Client: The target is prefoldin subunit alpha from Nitrosopumilus maritimus.

Target sequence: MSQEQAEQLMQQMQMLETYFADLSQRENTFLGVFREATAAIESIKSLSKNPESDTLVPIGLGTYVPTKISSDSKIILNIGAGVAVEKDFPSAINYLEERIKEIEIAIQDTAAKKQDAAQRLEQGKAQVNQLMQAMQQSGQPPKSG

Starting minibinder: SRDTIYFLDADGRPVFLLKPDGSVYRINPDGSGAELIASNPRAAEELIEEFRDNPAFREYLEQ

Predicted structure:
Amino acid sequence: MSQEQAEQLMQQMQMLETYFADLSQRENTFLGVFREATAAIESIKSLSKNPESDTLVPIGLGTYVPTKISSDSKIILNIGAGVAVEKDFPSAINYLEERIKEIEIAIQDTAAKKQDAAQRLEQGKAQVNQLMQAMQQSGQPPKSG
Amino acid sequence: SRDTIYFLDADGRPVFLLKPDGSVYRINPDGSGAELIASNPRAAEELIEEFRDNPAFREYLEQ
């Protein structure tokens, strides 16, 4: 009975570890998108402040084309599923800020779930150790794993 | 407040654009320019209807 309980708890812990790894991957993806959106906003703002500065456009193999981008230029925003829309600088910033708010909520939710899973893992490890000690004191050998 | 809308192929390259005045252009595959293919609101509505069931596009239209 106690050995079976220890095995069931260890299976639950293995499922929690898999879940934690999945959440970690999703969190990394959200963080990547957050950084790209933030960098895009900073670039648009920089273009607004320095309209006469050259922008270097990469064309491959470390080759660049210098160009000047006017502050009244348009931004092409990919909104998904094969559609993009042209917006002015303030409107493009507003769109990206709304996407960042959604991404921030997803990051916070993922981080909270990761912390909860980590706490359950630590509690489960302690319970397994207590069950294994109780089984050794009762003369029941623990399973090898 | 309509914006210019770009319709992309599977590789993310622009193929058509729709201007706010309802004119539709085909974008040359090599990026060398765009050709006017329709200048009436009907052509614009047909493109919008083709993408009406797209969730991201519906969300955009509701703004």

Consultant: All structures and outcomes here are computed predictions, with no laboratory measurement behind them.

Client: What does Ile5Val+Tyr6Phe do to the binder? In its first strand, Ile5 grazes target Val83, Ala84 and Val85, while Tyr6 rests against Ile76 and Ala84.

Consultant: The variant ranks slightly higher and becomes the reference. Val5 no longer reaches target Val85. Phe6 keeps the packing and a backbone hydrogen bond to target Ala84, so the hydroxyl seems dispensable on this nonpolar patch.

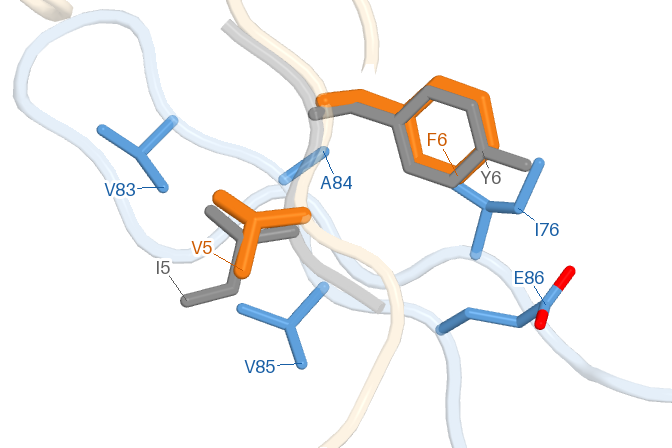
Ile5Val+Tyr6Phe near target Ile76 and Val83 to Glu86, with old side chains gray, new ones orange and target residues blue. The close-ups each come from a single predicted structure, whose polar contacts are dashed; the text counts only contacts that most of the models share.

Client: What about reverting with Val5Ile? Val5 only brushes target Val83 and Ala84.

Consultant: That is predicted to be neutral, so Val5 stays. Ile5 again grazes target Val85, and binder Ala56 meets target Val83. The earlier small gain therefore probably comes from Phe6.

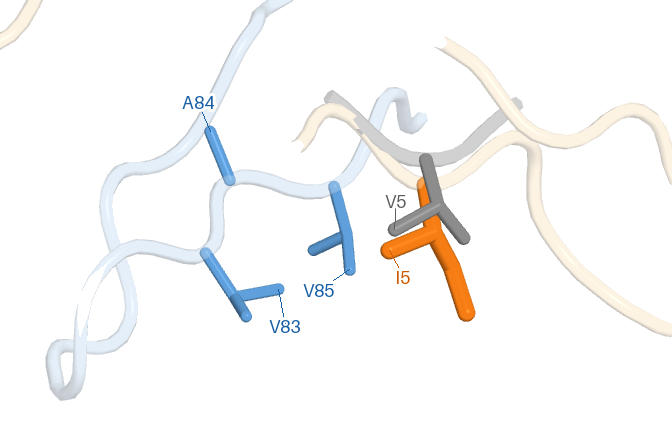
Val5Ile beside target Val83, Ala84 and Val85.

Client: And Leu47Phe+Ile48Leu, in the first helix? Neither original residue consistently touches the target.

Consultant: The modelled interface improves, making this the reference. Neither replacement makes steady contact either, but binder Ala56 now lies against target Ile79 and Gly80, and binder Tyr60 against target Val85. The pair may act indirectly, repositioning the second helix.

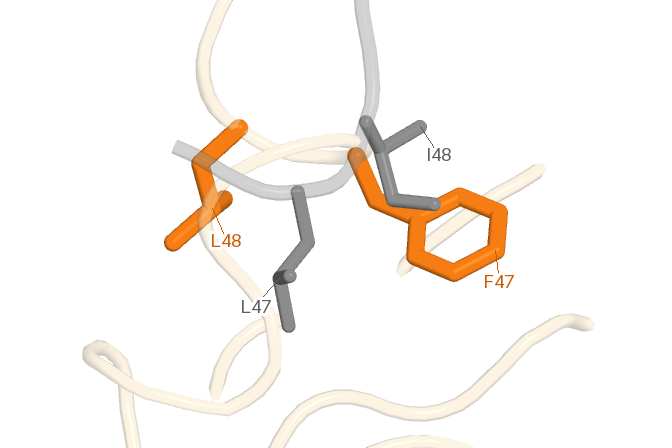
Leu47Phe+Ile48Leu, with the old binder overlaid on the new pose and no target residue near enough to draw.

Client: How does Asp3Glu+Glu59Arg fare? Loop residue Asp3 touches target Glu86 and forms a salt bridge with Lys87; binder Glu59, in the second helix, has no steady partner.

Consultant: It ranks lower and is dropped. Glu3 keeps the bridge and Arg59 finds no lasting partner, while the helix contacts just gained disappear. Despite new contacts elsewhere, either substitution may unseat that helix.

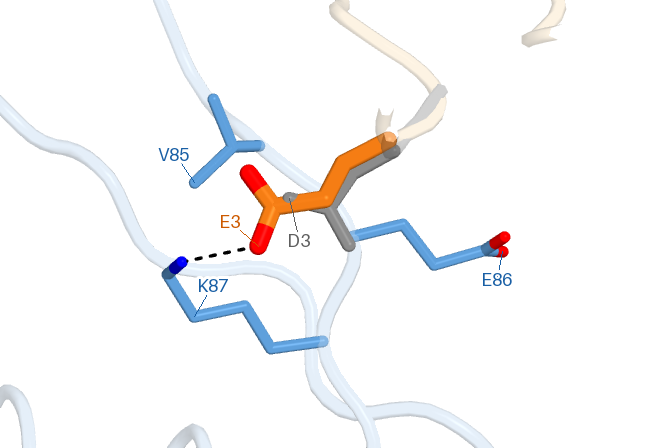
Asp3Glu beside target Val85, Glu86 and Lys87.

Client: What about Asp3Glu+Leu8Ala? Asp3 pairs with target Lys87, and strand residue Leu8 covers target Gly82 and Ala84, sharing a backbone hydrogen bond with Gly82.

Consultant: This is expected to hurt badly, and the binder can no longer be placed reliably. Alanine may be too small to cover that patch, though its effect is not isolated.

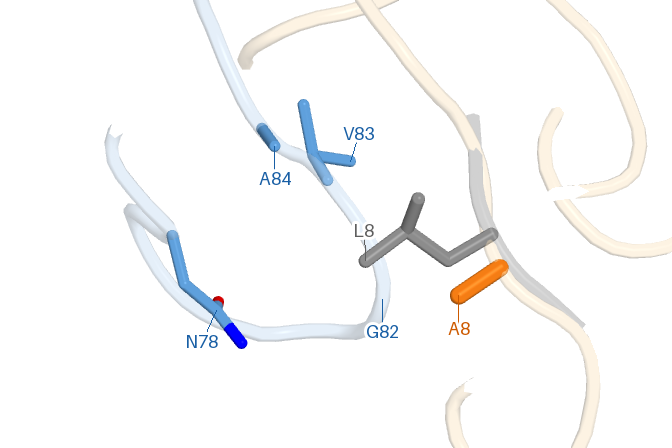
Leu8Ala near target Asn78, Gly82, Val83 and Ala84.

Client: And Leu8His+Phe57Tyr? This changes the same leucine and second-helix Phe57, which leans on target Val83.

Consultant: It is predicted to be strongly deleterious, leaving no dependable arrangement to inspect. Both substitutions bring polar groups to nonpolar contacts, which could be costly.

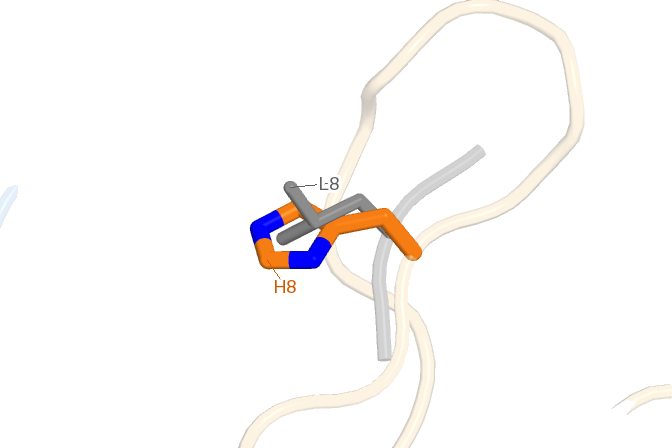
Leu8His, with the old binder superimposed on the new pose and no target residue within drawing range.

Client: What of Thr4Arg+Leu8Gln? Besides Leu8, it alters loop residue Thr4, which touches target Glu86 and hydrogen-bonds to it backbone to backbone.

Consultant: It ranks far lower, with the docking uncertain, so the reference stands. Losing leucine's hydrophobic bulk is a plausible common cause, but Arg4 may contribute.

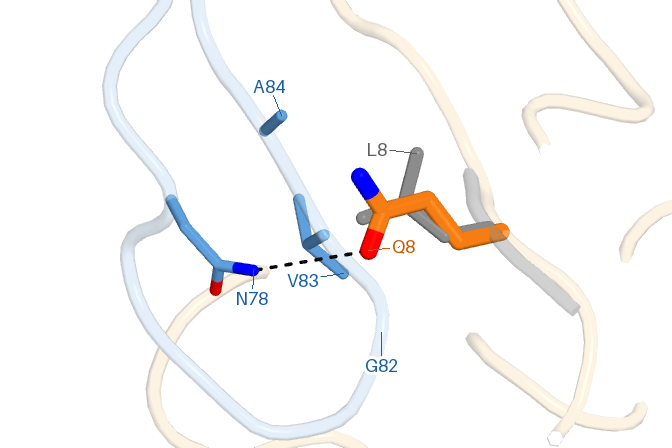
Leu8Gln near target Asn78, Gly82, Val83 and Ala84.

Client: What does Ala56Ser do? Ala56, early in the second helix, sits against target Ile79 and Gly80.

Consultant: It is predicted to improve binding and joins the reference. Ser56 keeps those contacts, reaches target Val83 and hydrogen-bonds to the backbone of Ile79 and Gly80. A small hydroxyl-bearing side chain probably satisfies exposed backbone groups without crowding them.

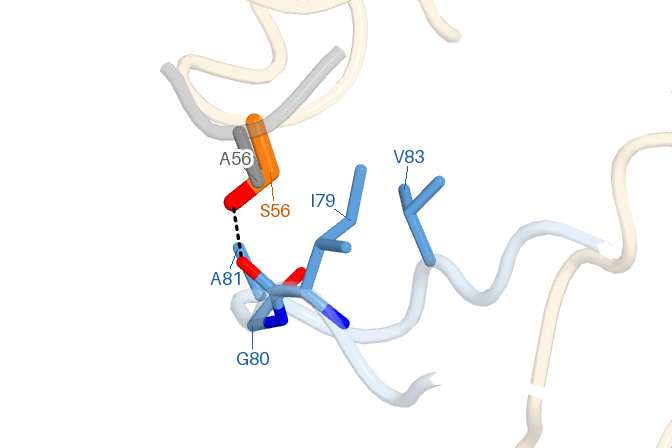
Ala56Ser with target Ile79, Gly80, Ala81 and Val83.

Client: And Thr4Val+Pro55Leu? Thr4 pairs with target Glu86, and Pro55, starting the second helix, now touches target Ala81.

Consultant: The modelled interface deteriorates sharply. Val4 preserves threonine's contacts, but Leu55 loses target Ala81, and binder Phe7 and Leu8 lose some packing. Proline's rigidity may help seat the helix, although either substitution could be responsible.

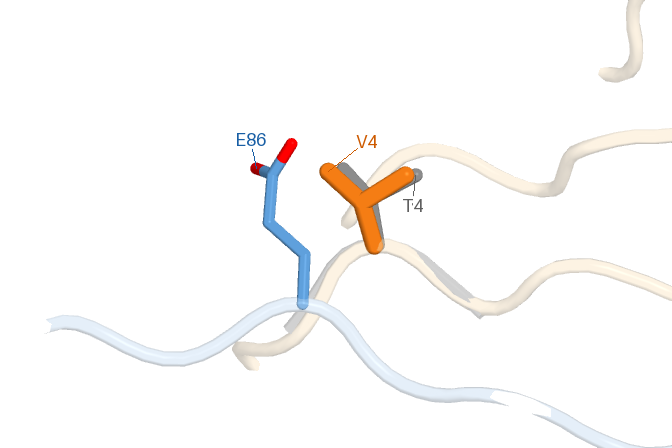
Thr4Val beside target Glu86.

Client: How about Ser56Tyr+Tyr60Trp? Ser56 bonds to the target backbone, and Tyr60, further along the helix, rests on target Val85.

Consultant: The pair is predicted to be deleterious. Tyr56 contacts target Ile79 and Val85 without serine's hydrogen bonds, and Trp60 has no stable contact. The larger rings probably fit this close approach poorly.

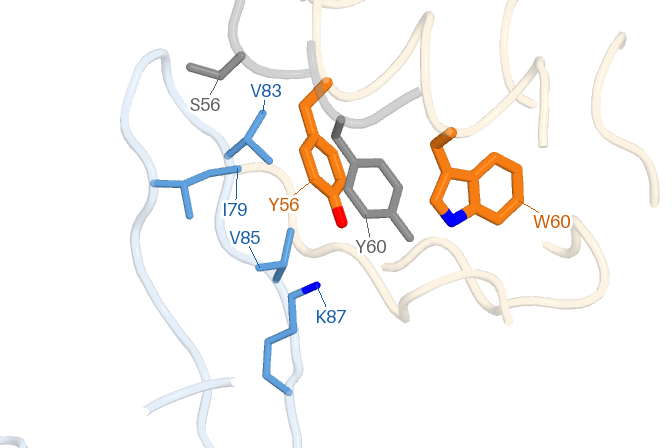
Ser56Tyr+Tyr60Trp near target Ile79, Val83, Val85 and Lys87, with the old binder overlaid on the new pose.

Client: What happens with Phe6Trp+Asn54Trp? Phe6 covers target Ile76 and Ala84; loop residue Asn54 hydrogen-bonds to the backbone of target Ala81.

Consultant: The variant ranks much lower. Trp6 keeps its contacts and adds a hydrogen bond to target Glu86, but Trp54 disengages, and binder Ser56 trades its bond to target Ile79 for one to Ala81. Disturbing the bonds around this target loop may outweigh the addition.

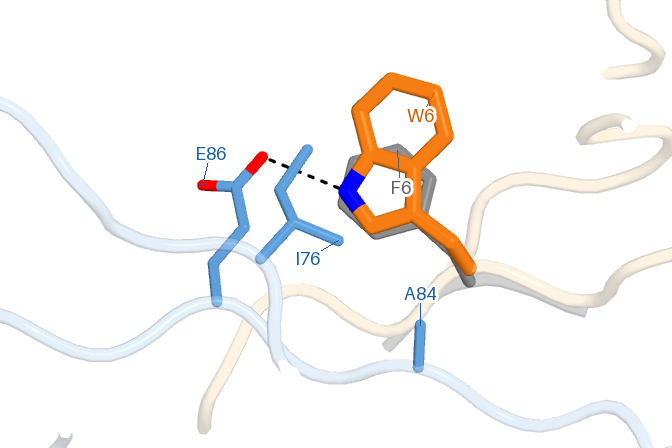
Phe6Trp with target Ile76, Ala84 and Glu86.

Client: And Thr4Leu alone, at the position facing target Glu86?

Consultant: It is predicted to impair binding severely, and no trustworthy placement emerges. Threonine and valine both branch next to the backbone and both keep the Glu86 pairing, so that shape may favor the extended conformation needed here.

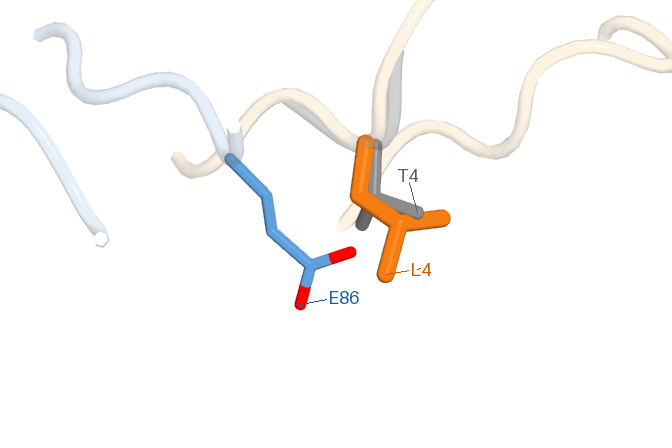
Thr4Leu beside target Glu86.

Client: What about Asp3Glu+Arg13Ala? Asp3 now touches target Val85 while bridging to Lys87; binder loop residue Arg13 has no regular target contact.

Consultant: This ranks far below the reference. Glu3 keeps the bridge but lies against target Lys87 instead of Val85, and Ala13 remains uninvolved. Binder Asn54 and Pro55 both lose target Ala81. Perhaps the longer acid shifts the binder, though removing Arg13 could also matter.

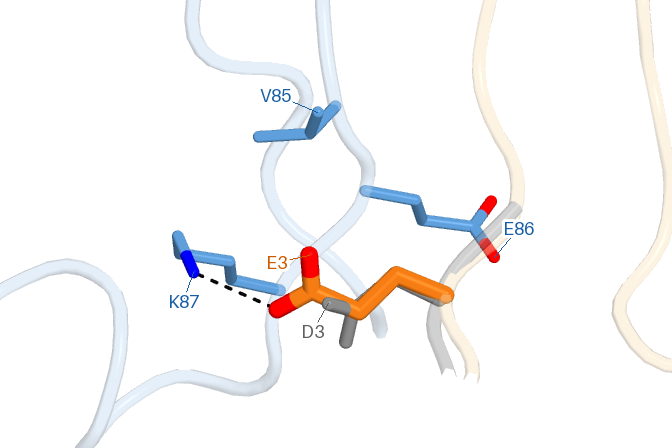
Asp3Glu near target Val85, Glu86 and Lys87.

Client: And Asp3Glu+Phe6Tyr, changing that same aspartate and the ring over target Ile76 and Ala84?

Consultant: Together they are expected to hurt greatly. Glu3 retains the bridge and Tyr6 adds a hydrogen bond to target Glu86, but binder Ser56 loses target Ile79 and binder Pro55 loses target Ala81. Extra bonds along the strand seemingly cannot compensate for a poorly seated helix.

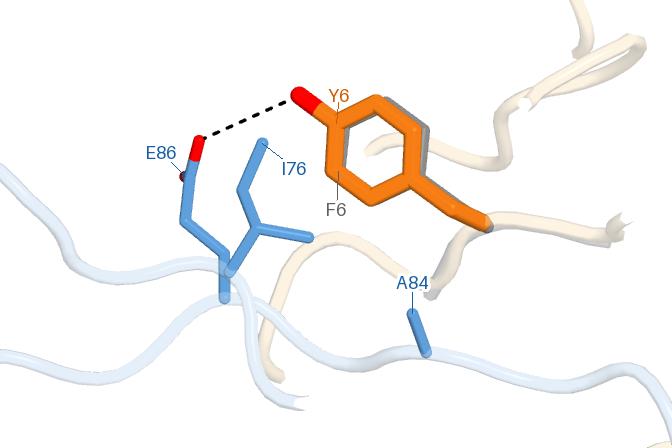
Phe6Tyr with target Ile76, Ala84 and Glu86.

Client: How does Leu8Ser+Tyr60Trp compare? Leu8 covers target Gly82 and Ala84, while Tyr60 meets target Val85.

Consultant: Predicted binding is greatly impaired, and the binder's position is unresolved. Small, polar serine probably cannot replace leucine's packing, but Trp60 may share the blame.

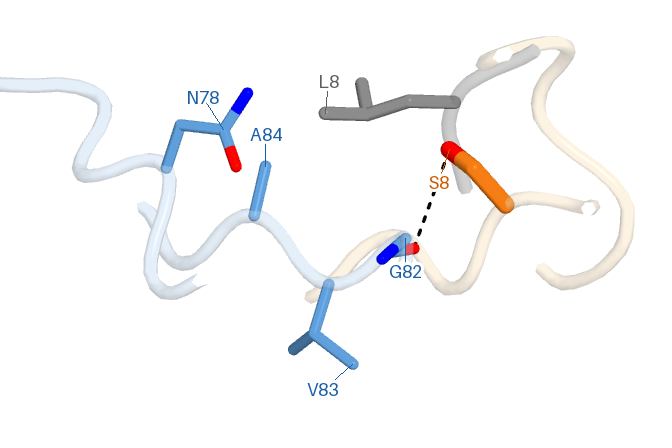
Leu8Ser near target Asn78, Gly82, Val83 and Ala84.

Client: What about Asn54Phe+Ser56Ile? Both original residues hydrogen-bond to the target backbone, between Ile79 and Ala81.

Consultant: The modelled interface deteriorates markedly. Phe54 settles against target Ala81 and Val83, while Ile56 merely skims target Val85, which binder Tyr60 loses. Nonpolar side chains cannot supply the original hydrogen bonds, a likely reason for the drop.

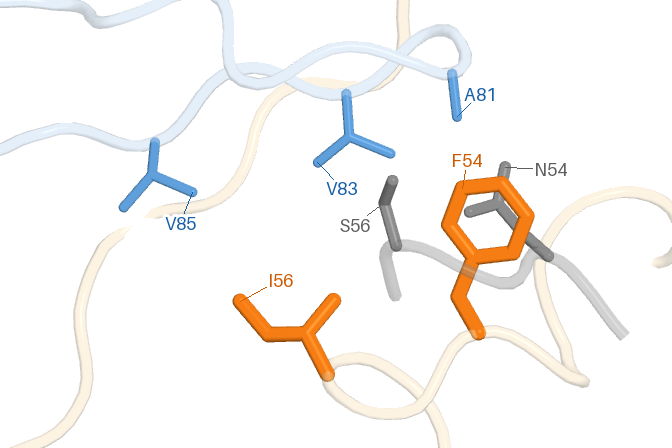
Asn54Phe+Ser56Ile near target Ala81, Val83 and Val85, with the old binder overlaid on the new pose.

Client: Which design ranks highest overall?

Consultant: The one carrying Ile5Val+Tyr6Phe+Leu47Phe+Ile48Leu+Ala56Ser. It ranks far above the start, with moderate confidence in its predicted interface.

Its sequence: SRDTVFFLDADGRPVFLLKPDGSVYRINPDGSGAELIASNPRAAEEFLEEFRDNPSFREYLEQ

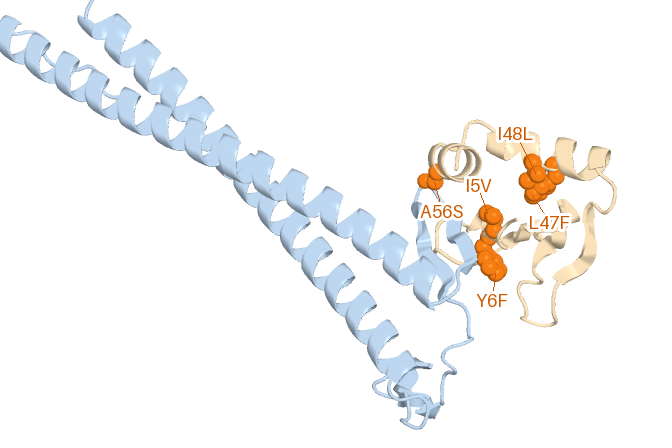
The final complex, with the target pale blue, the binder pale orange and side chains differing from the start as orange spheres.

Client: What does this target want from a binder?

Consultant: The predictions favor backbone pairing of binder positions 4, 6 and 8 with target Glu86, Ala84 and Gly82, respectively. They prefer threonine at 4, phenylalanine narrowly at 6 and leucine at 8, with binder Asp3 bridging to target Lys87. Binder Phe7 and Tyr60 add aromatic packing against target Val83 and Val85.

Around target Ile79 to Ala81, they favor compact hydrogen-bonding side chains, binder Asn54 and Ser56, flanking Pro55. Away from the interface, binder Phe47 and Leu48 appear helpful as a pair.

They argue against leucine at 4 and, from combined substitutions only, against small or polar residues at 8, glutamate at 3, bulky replacements at 54 to 56 and tryptophan at 60.